Sequence changes in a nanobody against KdsC

The target was 3-deoxy-D-manno-octulosonate 8-phosphate phosphatase KdsC, from Planctomycetota.

Target sequence: MTHPAAEQVRLLCLDVDGVLTDGAIRIDDHGIETKAFHVRDGAGIRMWMRLGYRVAIITGRSGNAVMHRARELGIPYVIQGSKSKLDAFRDVLATCDLTASQAAMIGDDLPDLGIMRLCGYPIAVADAVLEVREAAEYVTMRIGGKGAVREAIEHLLRAREEWDDALALYA

Starting nanobody, numbered sequentially rather than by an antibody scheme: QVQLQESGGGLVEAGGSLRLSCLGSGLISSFRLVGWFRQAPGKEREFVASIVASEGYTNYADSVKGRFTISRDNAKNTVYLQMSSLKPEDTAVYYCAGFRRGGRAVWGQGTQVTVSS

A model of the two together, with the target as the first chain:
């Protein structure tokens, strides 16, 4: 039996720091910020999009590293520097012509709670704060920046009996 | 039970163009997603392009982006792959596939595309 809430998901919303990364902020003496992303998360994101689903990045920070990664993966919806992640989420839904019940959110910290409480399938990474883990329908075994996003994507696809379709992309 | 059949393959010179067709025995719009894939000798099958039935949203592999266009014509019950600026590396058997949420993918029999240098 498929999971009804997972079946409705068409859009995966991602935080960056602590979700796509391990949460470390690396800034050099010139103020240049770098980020480390996981290759399996990227492969999962490509897989999700190739199956006809959408991805959005919603982050409170701003930086070129996120834009470079999004461009590399083909992610079309990137909202940086928003004072309200929930307002950014509503804007993405309007752009995609989707309802909140058709979105999943992977979060790690308190600013993600607004989206997670409104979306159809809230997901927390293993090292998310307690309140975020308590709000989640699914908590990953992997931590942010170490494959948690890939795990979440595999979970969603399995819960809707689409994992074999994902495997067919590589057969 | 919808079946898929590819056509339009053949031999073409590098730099040339070719249009592949994927015809359904039943309504092709019954699939949530239709995709094109290809397999060269000795290689794994790889994703080429996909189109969402309801919205027309498309996705492309990096290797074909800007050169190939997937489209559909519901009146003709057909999904097309327009290929341009063809390269010898595009030589493969091309398959179309239909995907249903929570269902099994349906694959066509394939059509050979050969690009000569």
């Amino acid at each position: 039996m498929t999971h009804p809430a997972a079946e409705q998901v068409r859009l995966l919303c991602l935080d960056v720091d602590g979700v796509l990364t391990d949460g470390a902020i690396r800034i050099d003496d010139h103020g240049i910020e770098t980020k480390a992303f996981h290759v399996r998360d990227g492969a999962g994101i490509r897989m999700w999009m190739r199956l006809g689903y959408r991805v959005a990045i919603i982050t409170g920070r701003s930086g070129n590293a996120v834009m470079h990664r999004a461009r590399e993966l083909g992610i079309p919806y990137v909202i940086q520097g928003s004072k309200s992640k929930l307002d950014a989420f509503r804007d993405v839904l309007a752009t995609c012509d989707l309802t909140a019940s058709q979105a999943a959110m992977i979060g790690d910290d308190l600013p993600d709670l607004g989206i997670m409480r409104l979306c159809g399938y809230p997901i927390a990474v293993a090292d998310a704060v307690l309140e975020v883990r308590e709000a989640a329908e699914y908590v990953t075994m992997r931590i942010g920046g170490k494959g948690a996003v890939r795990e979440a994507i595999e979970h969603l696809l399995r819960a809707r009996e689409e994992w074999d379709d994902a495997l067919a992309l590589y057969a | 039970q919808v079946q898929l059949q590819e056509s339009g393959g053949g031999l073409v010179e590098a730099g040339g163009s070719l249009r592949l067709s994927c015809l359904g025995s039943g309504l092709i719009s019954s699939f949530r997603l239709v995709g094109w894939f290809r397999q060269a000798p000795g290689k794994e099958r790889e994703f080429v392009a996909s189109i969402v039935a309801s919205e027309g949203y498309t996705n492309y592999a990096d290797s074909v982006k800007g050169r190939f266009t997937i489209s559909r014509d519901n009146a003709k019950n057909t999904v097309y792959l327009q290929m341009s600026s063809l390269k010898p590396e595009d030589t493969a058997v091309y398959y179309c596939a239909g995907f249903r949420r929570g269902g099994r993918a349906v694959w066509g029999q394939g059509t050979q595309v050969t690009v000569s240098s």

All structures and changes in binding described here were predicted by computation, and none was confirmed by measurement.

The first trial made the substitution Y57S in the binder's CDR2 loop, where the tyrosine had only grazed target residues G52, R54 and P76. The variant was predicted to bind less tightly than the starting design, which remained the reference, meaning the best design so far. The serine variant could not be placed reliably on the target. Even a light touch from the large ring may have helped to seat the loop.

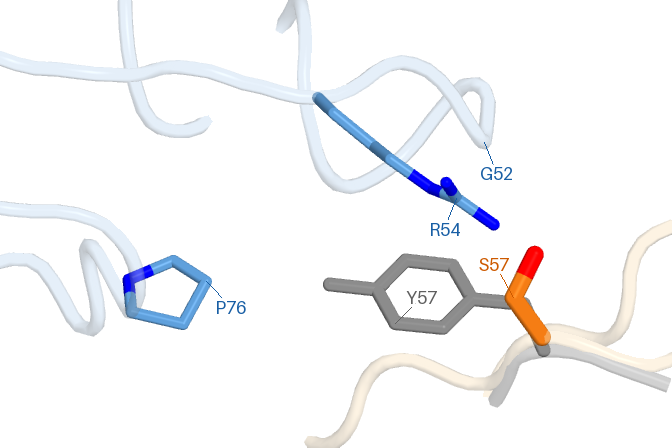
Y57S near target G52, R54 and P76, with the old side chain in gray, the new one in orange and target residues in blue. In every panel, a dashed line is a polar contact in that particular model; the text counts only contacts that most of the models share.

Next came A53L, also in CDR2, at an alanine with no consistent target contact. The predicted consequence was stronger binding, and the variant became the reference. The leucine made no consistent contact either, but binder Y57 now rested against target G52. The benefit may therefore have been indirect, with the bulkier side chain adjusting how the loop sat.

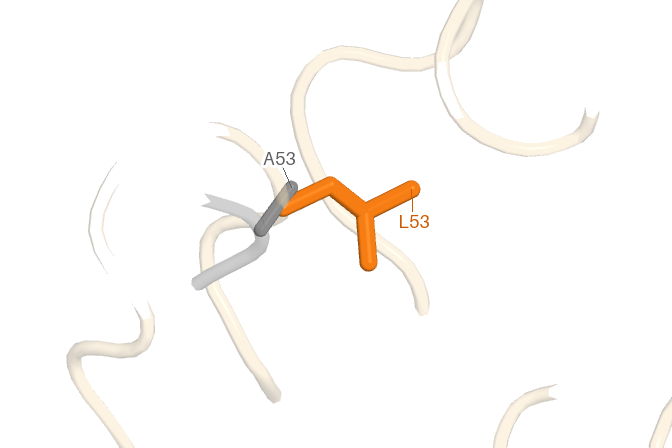
A53L, with no target residue close enough to be drawn.

R32Y replaced a CDR1 arginine that hydrogen-bonded to target Y53 and the backbone of target L51, lay against Y53, and formed a salt bridge with target E162. With this substitution, the complex was expected to form far less readily. No dependable pose emerged. Tyrosine can donate a hydrogen bond, but it probably could not replace a group offering several donors and a positive charge at once.

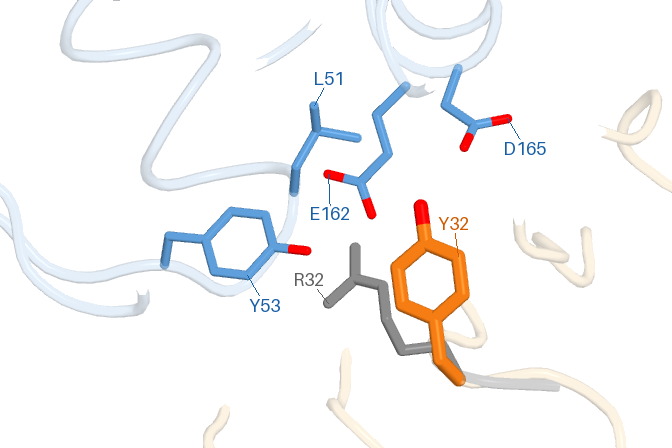
R32Y laid onto the reference pose, with target L51, Y53, E162 and D165.

R32I exchanged the same arginine, with its links to target L51, Y53 and E162, for a branched hydrocarbon. Its computed effect was to weaken binding greatly, so R32 stayed. The variant's contacts were uncertain, but an isoleucine side chain forms neither hydrogen bonds nor salt bridges. Together, the two substitutions suggested that hydrophobic bulk was not enough here.

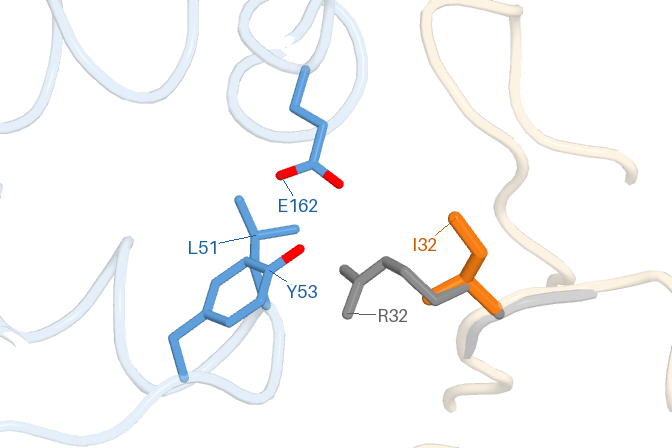
R32I laid onto the reference pose, with target L51, Y53 and E162.

Y57Q returned to the CDR2 tyrosine, which in the current reference lay against target G52 and R54. The change hurt predicted binding badly and left the binder without a well-defined position. Glycine has no side chain and leaves its backbone exposed, so a flat ring may have covered this patch in a way that neither glutamine nor serine could.

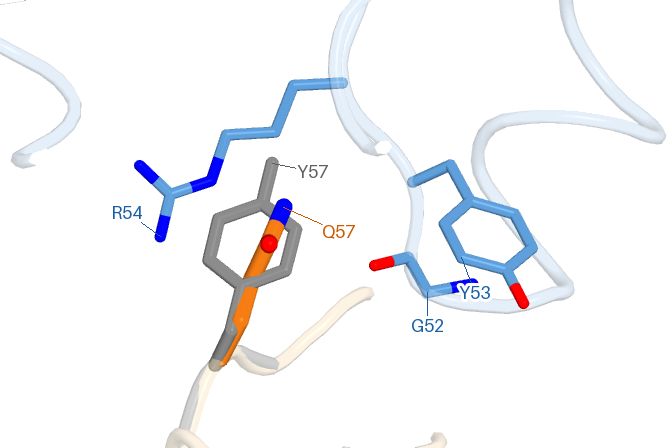
Y57Q superimposed on the reference pose, beside target G52, Y53 and R54.

In CDR3, R101W replaced an arginine that lay against target E7 and E162, formed salt bridges with both and hydrogen-bonded to the E7 backbone. It also sat near the like charges of target R10 and R160. The variant was predicted to bind far less tightly than the reference, and its pose was unresolved. Pairing with the two glutamates probably outweighed any repulsion from the arginines, although tryptophan's bulk could also have been at fault.

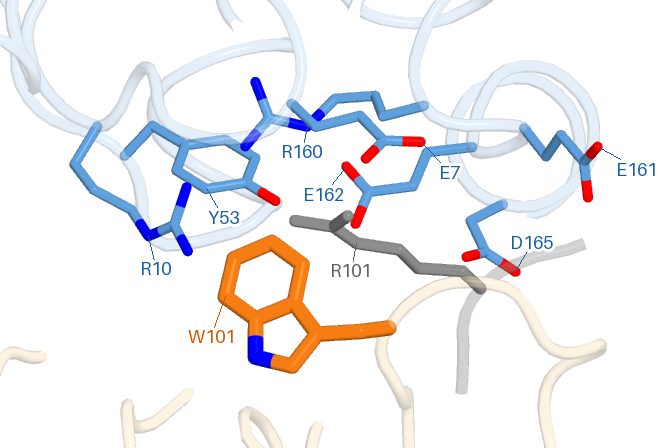
R101W among target E7, R10, R160, E162 and their neighbours.

N59Y changed a CDR2 asparagine that rested on target M49. The modelled consequence was stronger binding, and N59Y joined A53L in the reference. The tyrosine kept the M49 contact, added one with target R50 and hydrogen-bonded to the backbone of target L73. Its ring likely suited the long side chains of methionine and arginine while holding a hydroxyl out to a partner the asparagine had not reached.

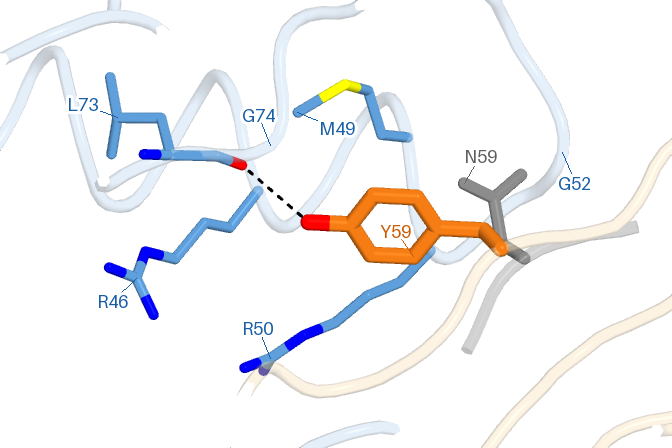
N59Y with target R46, M49, R50, G52, L73 and G74.

A105T altered a CDR3 alanine that just brushed target A168. With threonine there, the complex was expected to form about as readily as before, and the substitution was not carried forward. T105 pressed against A168 and hydrogen-bonded to target D165, yet these contacts brought no clear gain. Perhaps the new bond only repaid the cost of taking both polar groups away from water.

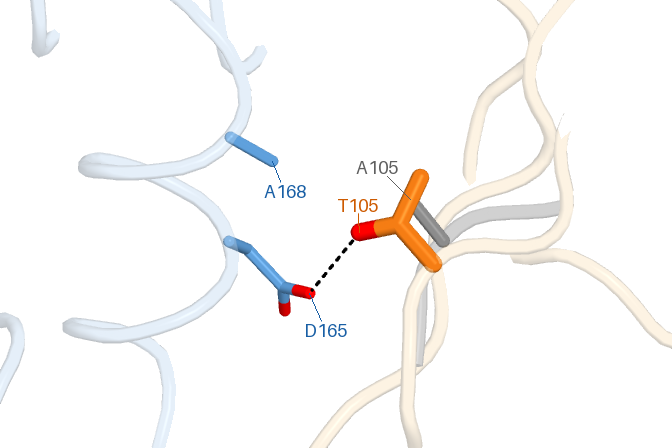
A105T beside target D165 and A168.

S50E replaced a CDR2 serine that hydrogen-bonded to the backbone of target R50. What this did to predicted binding was weaken it sharply, and no trustworthy arrangement of the complex was found. Glutamate is longer than serine, and its charged carboxylate cannot donate a hydrogen bond as a hydroxyl does, so it was probably a poor fit so near the target's backbone.

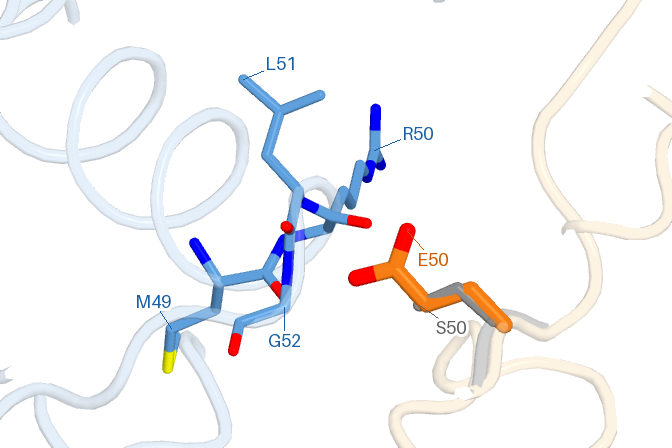
S50E laid onto the reference pose, with target M49, R50, L51 and G52.

L33T changed a CDR1 leucine that sat against target L51. The substitution hurt computed binding severely, leaving the new contacts unclear. Two leucines make a natural hydrophobic pair, and the shorter, more polar threonine probably could not fill the same space.

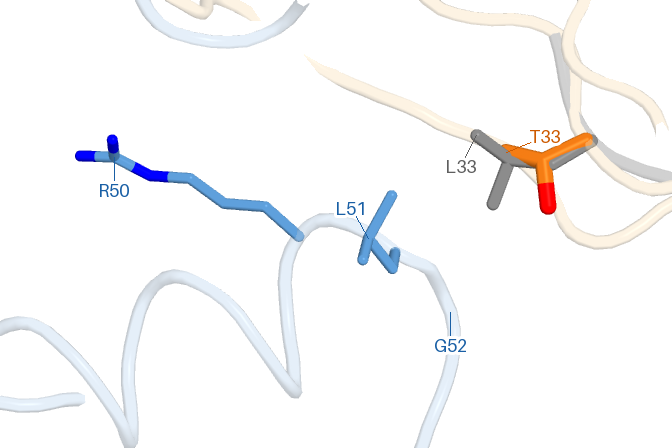
L33T superimposed on the reference pose, near target R50, L51 and G52.

Y59Q replaced the binder tyrosine that touched target M49 and R50 and bonded to the backbone of target L73. This variant was predicted to bind less tightly than the reference. Glutamine still lay against M49 and R50, but the hydrogen bond was gone, suggesting that the link to L73 was part of the tyrosine's advantage.

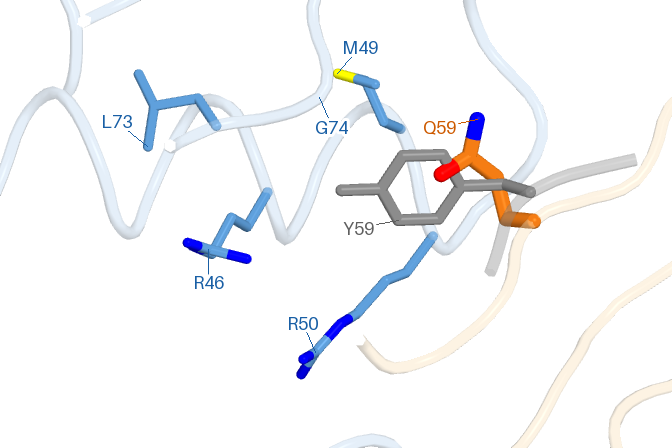
Y59Q with target R46, M49, R50, L73 and G74.

L33Y put an aromatic ring in place of the binder leucine that contacted target L51. The predicted consequence was much weaker binding, with no reliable pose to inspect. Tyrosine may have been too large where threonine had been too small. Both also carry a hydroxyl, so these trials could not separate size from polarity.

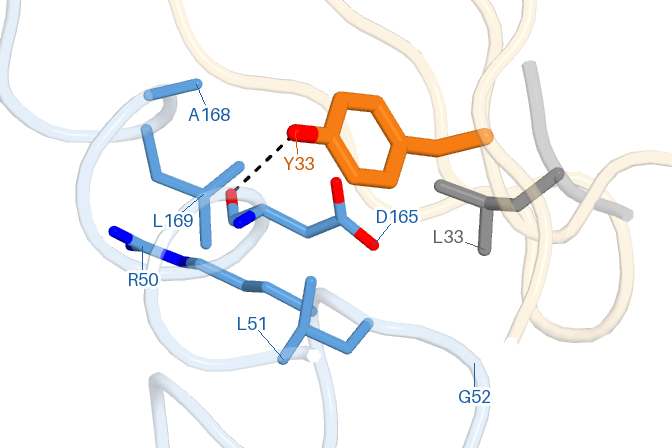
L33Y among target R50, L51, G52, D165, A168 and L169.

S50D revisited the binder serine and its hydrogen bond to the backbone of target R50. With aspartate there, the complex was expected to form far less readily, and its geometry was uncertain. Since the shorter acid fared poorly too, negative charge or loss of the hydroxyl seemed a likelier cause than length alone, though both acids are larger than serine.

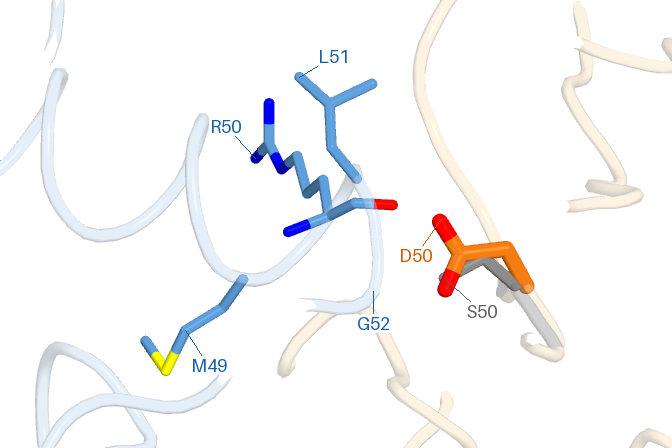
S50D laid onto the reference pose, with target M49, R50, L51 and G52.

Y59F removed only the hydroxyl from the binder tyrosine that lay on target M49 and R50 and bonded to target L73. Its modelled effect was to weaken binding greatly. The ring still met M49 and R50, but the bond to the L73 backbone disappeared, as did the one from binder S50 to the target R50 backbone. The hydroxyl may thus have helped to position the neighbouring parts of CDR2. Phenylalanine cost more than glutamine had, which hinted that polarity mattered here as well.

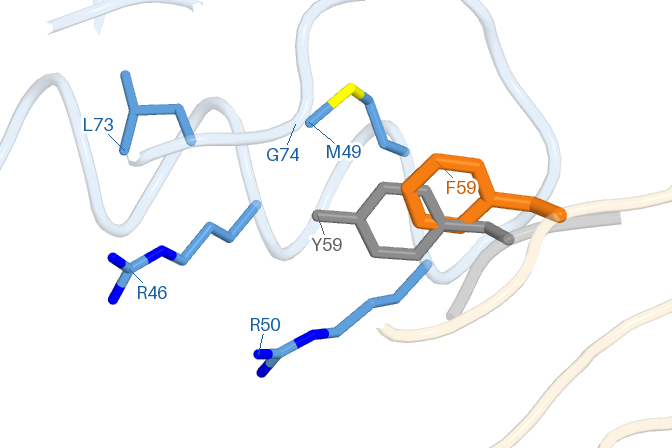
Y59F beside target R46, M49, R50, L73 and G74.

E55T replaced a CDR2 glutamate that formed a salt bridge with target R54. The change helped predicted binding and was added to the reference alongside A53L and N59Y. Threonine made no lasting contact with the target, so the contacts did not explain the gain. An exposed salt bridge can be worth little in water, and threonine may simply have suited the loop better.

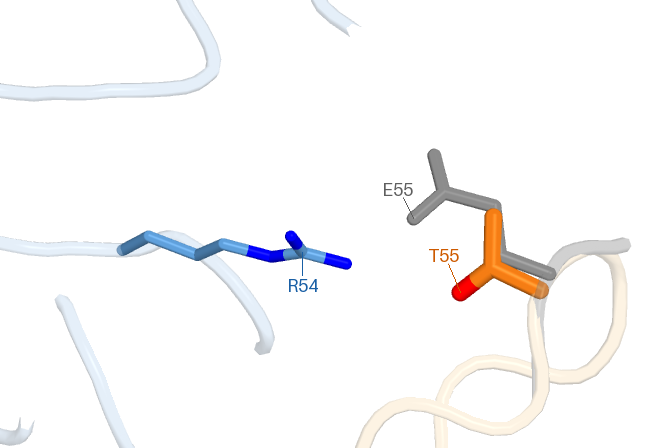
E55T near target R54.

Y59S shortened the side chain that spanned target M49 and R50 and reached the backbone of target L73. The variant was predicted to bind far less tightly than the new reference. Serine merely skimmed M49. It retained a hydroxyl, but apparently that was of little use without a ring to carry it across to L73.

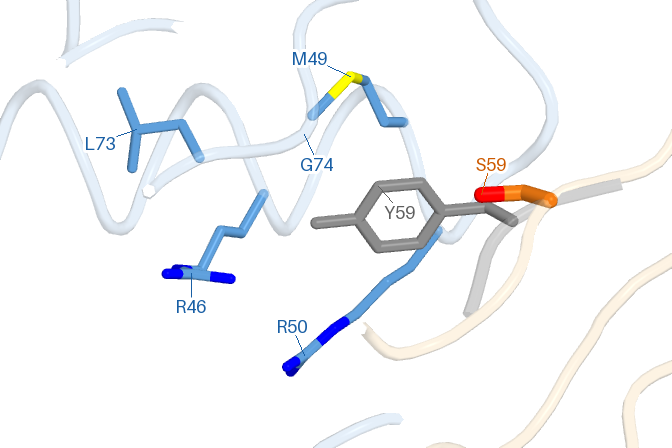
Y59S with target R46, M49, R50, L73 and G74.

The best design overall carried A53L, E55T and N59Y, all in CDR2. It was predicted to bind far better than the starting nanobody, and its interface was modelled with confidence.

Final sequence: QVQLQESGGGLVEAGGSLRLSCLGSGLISSFRLVGWFRQAPGKEREFVASIVLSTGYTYYADSVKGRFTISRDNAKNTVYLQMSSLKPEDTAVYYCAGFRRGGRAVWGQGTQVTVSS

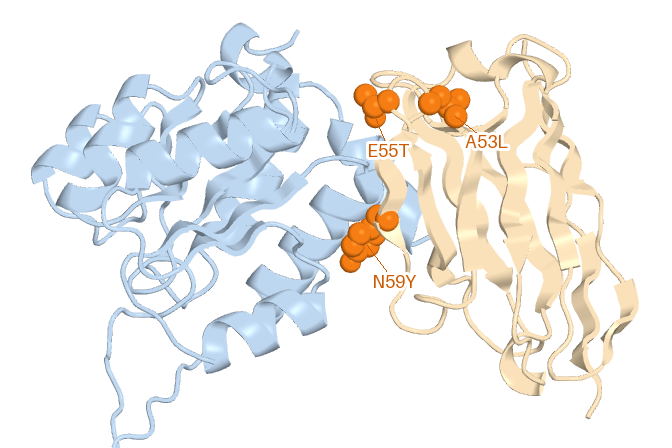
The whole final complex, with the target in pale blue, the binder in pale orange and the side chains that differ from the start as orange spheres.

Against this target, the predictions favored a binder that closely covered the target's M49 to R54 stretch and made hydrogen bonds to its backbone. On the binder, that meant a small hydroxyl-bearing residue at 50, a medium-sized hydrophobic one such as leucine at 33 and an aromatic ring at 57. At 59 it meant tyrosine, apparently for both its ring and the hydroxyl that reached target L73. Arginine was favored at 32 and 101, where both paired with target E162, while R32 also bonded to target L51 and Y53 and R101 to target E7. Binder F37, F47, V52, D62 and F99 completed the interface, meeting target L169, R50, G52, R46 and D165 respectively, but were never varied.

The predictions disfavored acids at binder position 50, aromatic or aliphatic replacements for the arginines, threonine or tyrosine at 33, smaller polar residues at 57 and every alternative tried for Y59. They preferred leucine at 53 and threonine at 55 although neither steadily touched the target, and were indifferent to an added hydrogen bond at 105. Positions beside the main contacts therefore offered room for predicted gains, while an extra contact did not guarantee one.